The target is a DUF3024 domain-containing protein from Xanthomonadaceae, possibly a single domain of the full protein.

Target sequence: MTNFMRNLIHRFRNVVRPRFRIIEVEDDFPEMMESRALYVLSEDGDTWAAAMVCPCGCRTVLHLNLIADQRPCWYLNRQGGGSLTPSVWRRDNCGAHFWFRGGRVYWTPDQPHTLMRDLRLWRG

The site combines strand residues, among them Leu41, Trp48, Ala49, Val61 and His63, with loops that bear Phe29, Ile67, Asp92 and Asn93. An acidic patch comprises Glu26, Asp27, Asp28 and Glu43. The binder is an antibody Fv, numbered sequentially along each chain. Its residues are marked heavy or light, and all others belong to the target.

Starting design: VH: EVQLVESGGGLVQPGGSLRLSCEASEITPGPYKYNWVRQAPGKGLEWVSIITYKGRTNYADSVKGRFTISRDNSKNTMYLQMNSLRAEDTAVYYCARADFFDKIEFWGQGTLVTVSS VL: QSVLTQPPSVSAAPGQKVTISCSGSSSNIGLGYVSWYQQLPGTAPKLLIYDDSNRPSGIPDRFSGSKSGTSATLGITGLQTGDEADYYCGTTEVSKRTTVFGGGTKLTVL

Every structure and effect on binding described here comes from computation, not from experiment. Each variant is compared with the parent, the best design up to that point.

Heavy K33G removes a CDR-H1 lysine that only grazes Asp28. Predicted affinity falls sharply, and the variant cannot be placed reliably on the target. So light a contact does not explain the loss, although the lysine may supply useful charge near the acidic patch or support the binder's own loops.

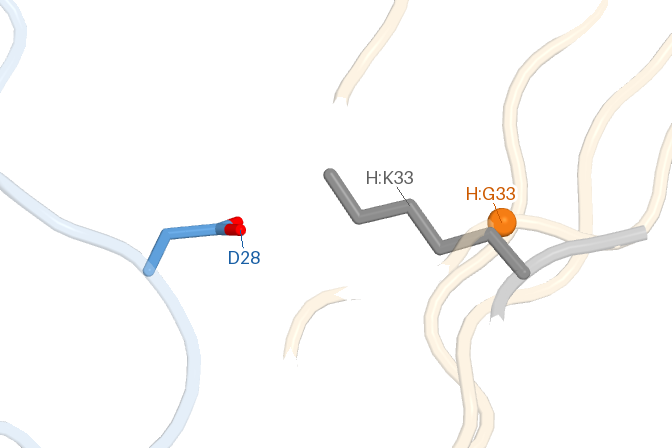
Heavy K33G beside Asp28, with the old side chain gray, the new one orange and target residues blue. Dashes in these pictures mark polar contacts in a single prediction; a bond that most other predictions lack is treated as absent in the text.

Heavy G30F puts an aromatic ring on a CDR-H1 glycine that lies at the edge of Trp48. The variant ranks far lower and has no dependable pose. A purely hydrophobic ring may be poorly matched to this spot.

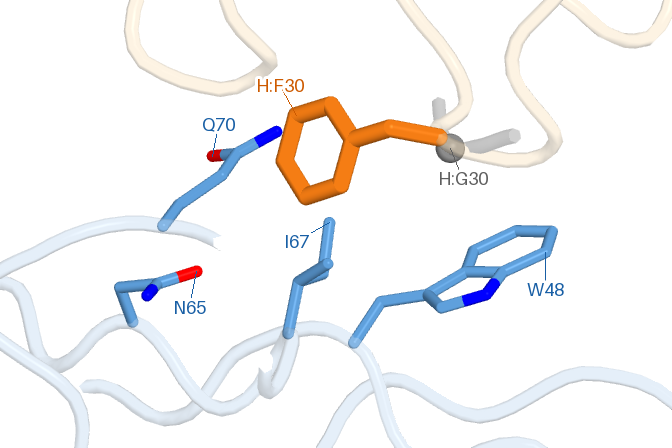
Heavy G30F with Trp48, Asn65, Ile67 and Gln70.

Heavy K54R, heavy R56Y and light Y33F are tested together. In CDR-H2, heavy Lys54 rests against Asp27 and pairs with Glu43, while heavy Arg56 pairs with Asp28. In CDR-L1, light Tyr33 contacts Val61 and His63 and hydrogen-bonds to the Val61 backbone. The modelled interaction gets much weaker, and its geometry is uncertain. Several polar contacts are disturbed at once, so no single replacement can be blamed.

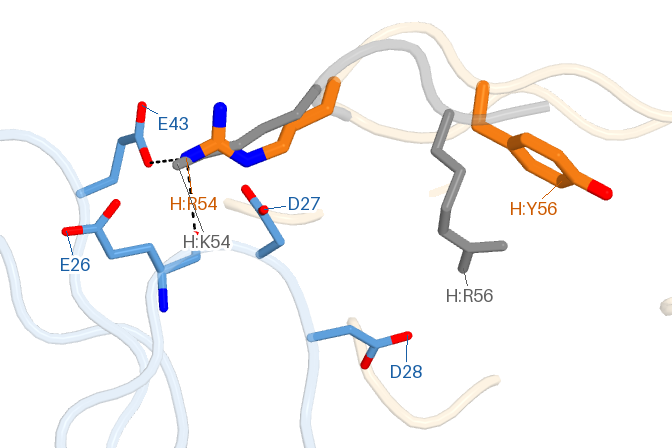
Heavy K54R and R56Y with Glu26, Asp27, Asp28 and Glu43.

Heavy F101I alters the CDR-H3 residue that sits against Phe29, Ala49, Ala50 and His63. This variant underperforms in silico, with no trustworthy pose. Isoleucine is also hydrophobic, but its shorter, branched side chain probably cannot cover the surface that the flat ring spans.

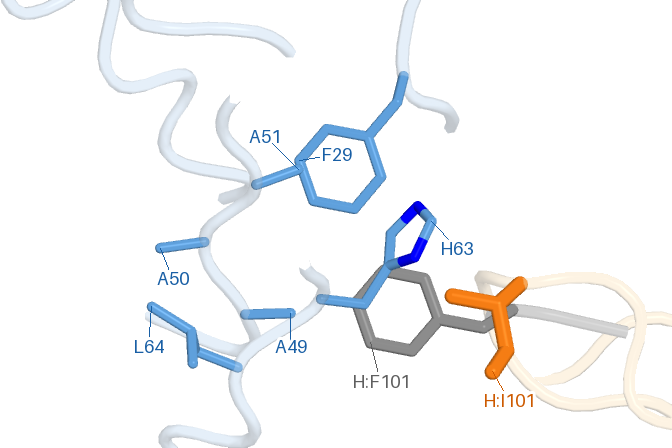
Heavy F101I with Phe29, Ala49, Ala50, Ala51, His63 and Leu64.

Heavy K33H returns to the lysine bordering Asp28. The replacement is computed to be strongly unfavorable, and the binding mode is again unresolved. Histidine is shorter than lysine and mostly neutral, so both replacements here suggest a need for reach and positive charge.

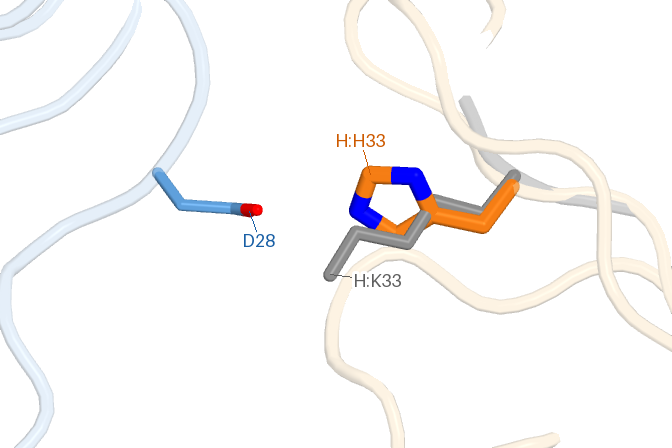
Heavy K33H beside Asp28.

Light D51S removes a CDR-L2 carboxylate in marginal contact with His63 and Asn93. Predicted affinity is essentially unchanged, and the replacement is not retained. The serine skims Val61 and His63 in a shifted pose. Heavy Lys33 engages Asp27 and Asp28, and heavy Phe100 trades Leu41 for His63, while heavy Phe101 leaves Phe29 and Ala49. These gains and losses appear to cancel.

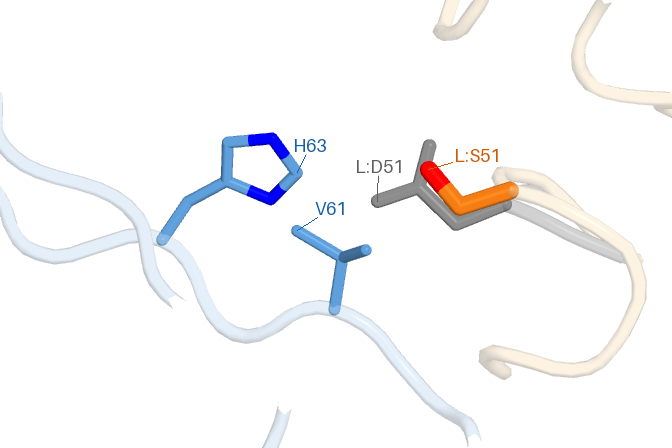
Light D51S with Val61 and His63.

Heavy G30Y places tyrosine at the glycine next to Trp48. The modelled interaction gets stronger, and this variant becomes the parent. The ring lies against Trp48 and Ile67, and the residue hydrogen-bonds to Asp69. Since phenylalanine ranks far lower here, the hydroxyl probably makes the difference by suiting a partly polar edge. Elsewhere, heavy Thr52 meets Asp28, light Leu31 meets Arg59 and light Ser53 bonds to Asp92. Packing is lost between heavy Pro31 and Leu41 and between light Tyr33 and Val61.

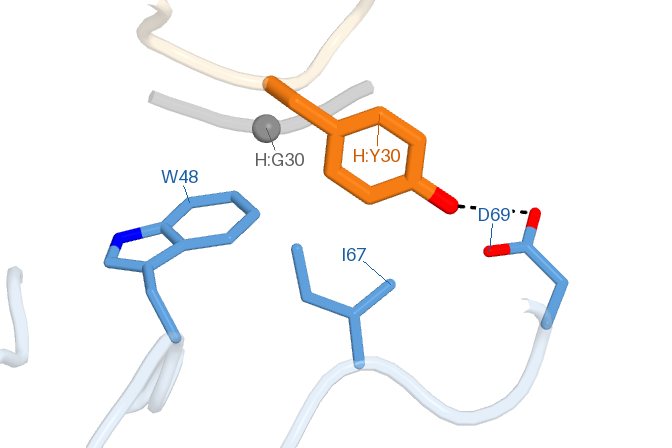
Heavy G30Y with Trp48, Ile67 and Asp69.

The next variant combines heavy T52Y, heavy R56K and light Y33D. In the parent, heavy Thr52 hydrogen-bonds to Asp27 and touches Asp28, and heavy Arg56 only brushes those aspartates. Light Tyr33 lies against Thr60, His63 and Arg90 and bonds to the Val61 backbone. Predicted affinity falls steeply, and no convincing pose emerges. Crowding at the acidic loop and loss of the light-chain ring are both plausible causes, but they cannot be separated.

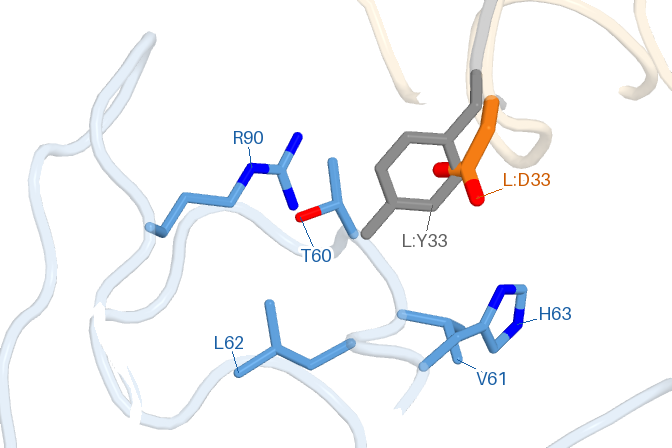
Light Y33D with Thr60, Val61, Leu62, His63 and Arg90.

Heavy T52R, heavy Y53N and light S53R replace, respectively, the threonine at Asp27 and Asp28, a tyrosine barely reaching Asp27, and the serine bonded to Asp92. The variant ranks about level with the parent, which is kept. Heavy Arg52 forms a salt bridge with Asp28, heavy Asn53 hydrogen-bonds to Glu43, and light Arg53 bonds to the Asp92 backbone. However, heavy Lys54 gives up its salt bridges with Glu26 and Glu43, and light Leu31 leaves Arg59. The new polar contacts seem mainly to substitute for old ones.

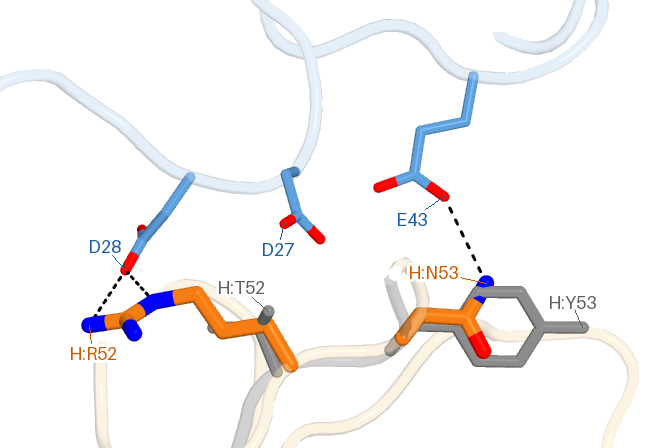
Heavy T52R and Y53N with Asp27, Asp28 and Glu43.

Light V94P changes a CDR-L3 valine that has no persistent target contact in the parent. The variant underperforms by a wide margin in silico. The proline only grazes Glu31, so the contacts offer no explanation. Its constrained backbone may distort the loop.

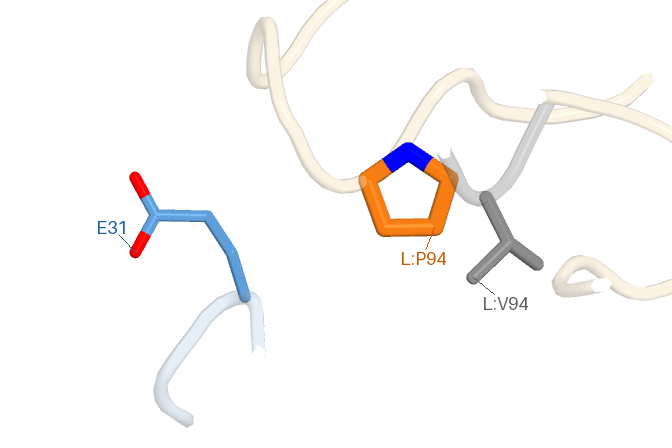
Light V94P beside Glu31.

Light Y33F, now on its own, removes the hydroxyl from the tyrosine that contacts Thr60, His63, Arg90 and the Val61 backbone. The modelled interaction gets weaker. Phenylalanine packs against Val61 and His63 but makes no backbone hydrogen bond, and the contacts of heavy Thr52 with Asp28 and light Leu31 with Arg59 also lapse. The hydroxyl likely fixes the ring in place on this strand.

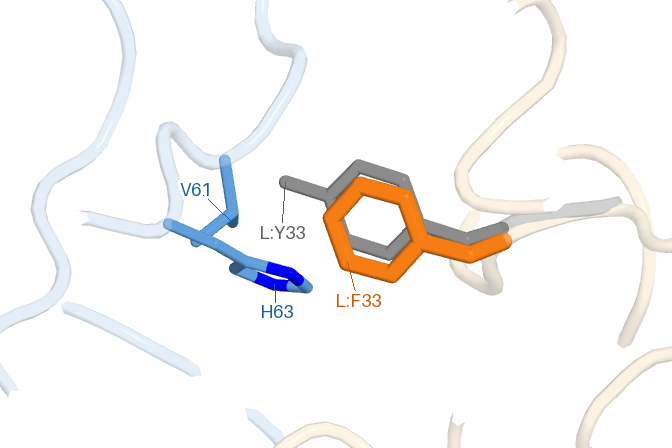
Light Y33F with Val61 and His63.

Heavy K54L replaces a lysine that now forms salt bridges with Glu26 and Glu43, rests on Asp27 and bonds to it through the backbone. The replacement is computed to be highly unfavorable, leaving the pose in doubt. Leucine probably sets a nonpolar group among carboxylates that the lysine had compensated.

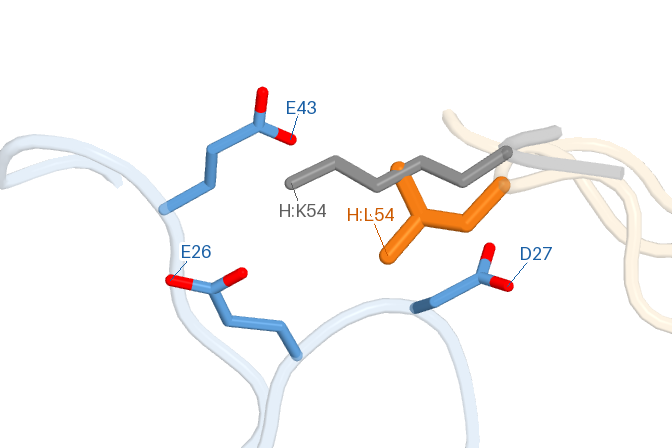
Heavy K54L with Glu26, Asp27 and Glu43.

Heavy F100S removes a CDR-H3 ring lodged against Leu41, Trp48, Ala49 and Ile67. The variant ranks far below the parent and has no reliable placement. A small polar side chain is likely a poor partner for this hydrophobic patch.

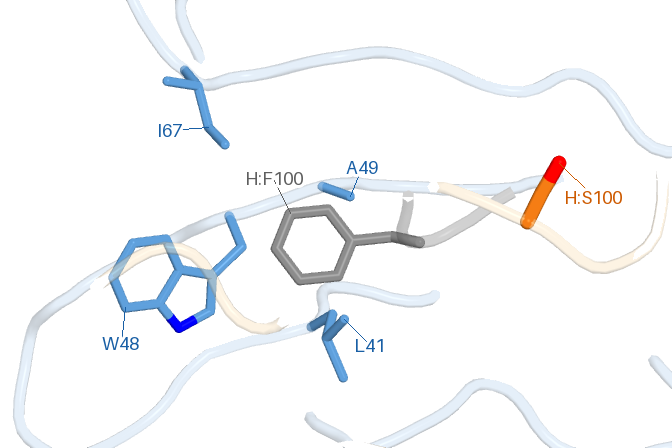
Heavy F100S with Leu41, Trp48, Ala49 and Ile67.

Light S95G trims a CDR-L3 serine that makes no lasting contact with the target. Predicted affinity rises markedly, and the replacement is carried forward. The glycine itself only skims Phe29, Pro30 and Glu31. Elsewhere, heavy Arg56 pairs with Asp27, heavy Phe101 reaches Ala50 and light Tyr33 regains its packing on Val61, while light Arg97 leaves Glu31. The benefit appears indirect, as glycine may allow a loop shape that seats both chains better.

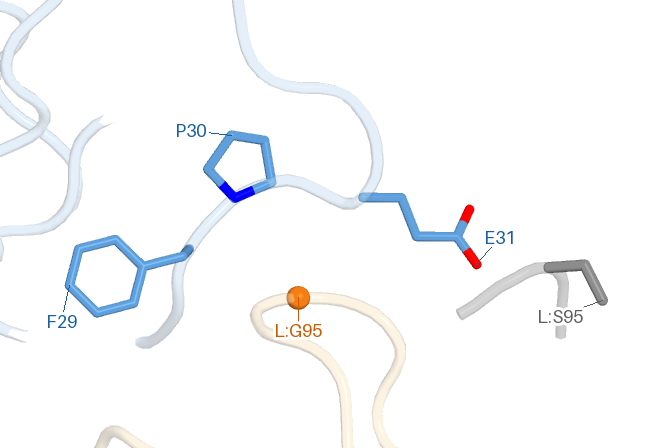
Light S95G with Phe29, Pro30 and Glu31.

Heavy Y53K, F100P and D102N are introduced together. Heavy Tyr53 makes a backbone hydrogen bond with Asp27, heavy Phe100 covers Leu41, Trp48, Ala49 and Ile67, and heavy Asp102 has no steady partner on the target. The combination outperforms the parent in silico and succeeds it. Heavy Lys53 keeps the backbone bond and adds a salt bridge with Glu43, heavy Pro100 retains only Leu41, and heavy Asn102 stays clear of the target. Heavy Pro29 and Pro31 gain contacts with Trp48 and Leu41, respectively, while heavy Tyr32 loses its bond to Gln70.

None of the three can be credited alone. The more positive net charge plausibly suits the acidic patch, and proline, unlike serine, may preserve enough nonpolar contact while CDR-H1 shares in covering the hydrophobic surface.

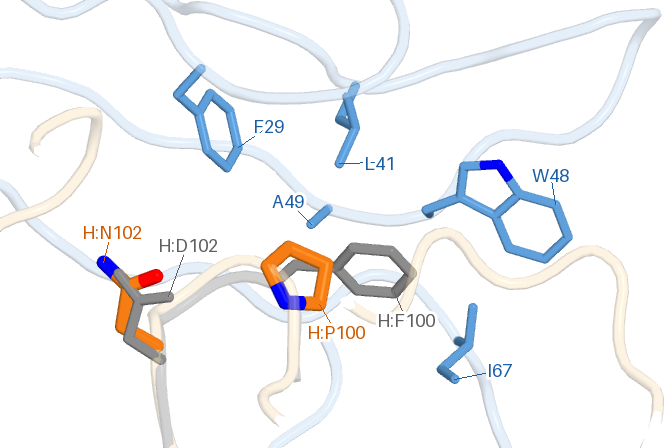
Heavy F100P and D102N with Phe29, Leu41, Trp48, Ala49 and Ile67.

Light L31Q makes a polar residue of the CDR-L1 leucine that leans on Arg59. The modelled interaction is about as strong as before, and the leucine stays. Glutamine makes only faint contact with Thr60, suggesting that packing against Arg59 contributes little.

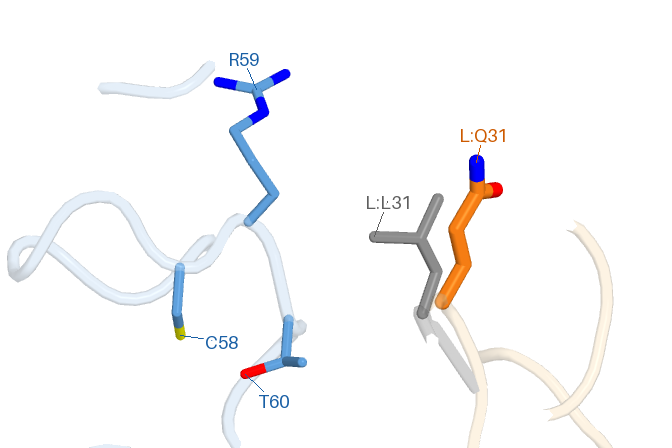
Light L31Q with Cys58, Arg59 and Thr60.

Heavy R56E reverses the charge of the arginine paired with Asp27. Predicted affinity holds roughly steady, and the parent is retained. The glutamate barely reaches Asp27, light Arg97 gains packing on Asp28, and heavy Pro29 loses Trp48. This salt bridge seems dispensable, perhaps because neighboring lysines already serve the acidic loop.

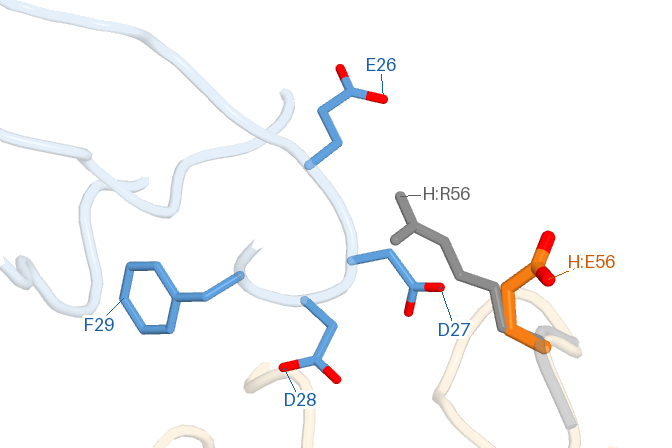
Heavy R56E with Glu26, Asp27, Asp28 and Phe29.

The best design overall carries heavy G30Y, Y53K, F100P and D102N with light S95G. It ranks far higher than the starting design, and its interface is predicted with confidence.

Final design: VH: EVQLVESGGGLVQPGGSLRLSCEASEITPYPYKYNWVRQAPGKGLEWVSIITKKGRTNYADSVKGRFTISRDNSKNTMYLQMNSLRAEDTAVYYCARADPFNKIEFWGQGTLVTVSS VL: QSVLTQPPSVSAAPGQKVTISCSGSSSNIGLGYVSWYQQLPGTAPKLLIYDDSNRPSGIPDRFSGSKSGTSATLGITGLQTGDEADYYCGTTEVGKRTTVFGGGTKLTVL

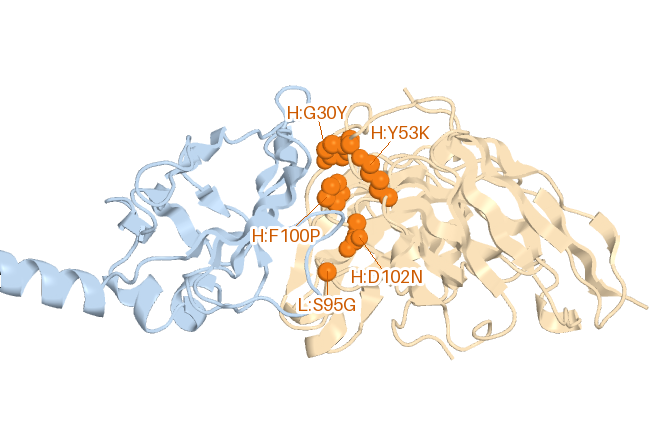
The final complex, with the target pale blue, the binder pale orange and side chains that differ from the start as orange spheres.

The predictions favor a binder that covers the target's hydrophobic strands and presents lysines to its acidic patch. Heavy position 101 prefers phenylalanine to isoleucine against Phe29, Ala49, Ala50 and His63. Heavy position 100 appears to need nonpolar contact with Leu41, with proline acceptable in the combination tested. Tyrosine is preferred to phenylalanine at light position 33, which bonds to the Val61 backbone, and at heavy position 30, on Trp48 and Ile67, although the bond to Asp69 does not persist in the final model.

Lysine is favored at heavy position 33, which ends up paired with Asp28, and at heavy position 54, facing Glu43. Heavy Lys53 also fits there, though it is not tested alone. CDR-L3 benefits from glycine at light position 95, whereas heavy position 56 and light positions 31 and 51 tolerate the replacements tested singly. The computed results argue against proline at light position 94, serine at heavy position 100, removing either tyrosine hydroxyl, and giving up the lysines at heavy positions 33 and 54.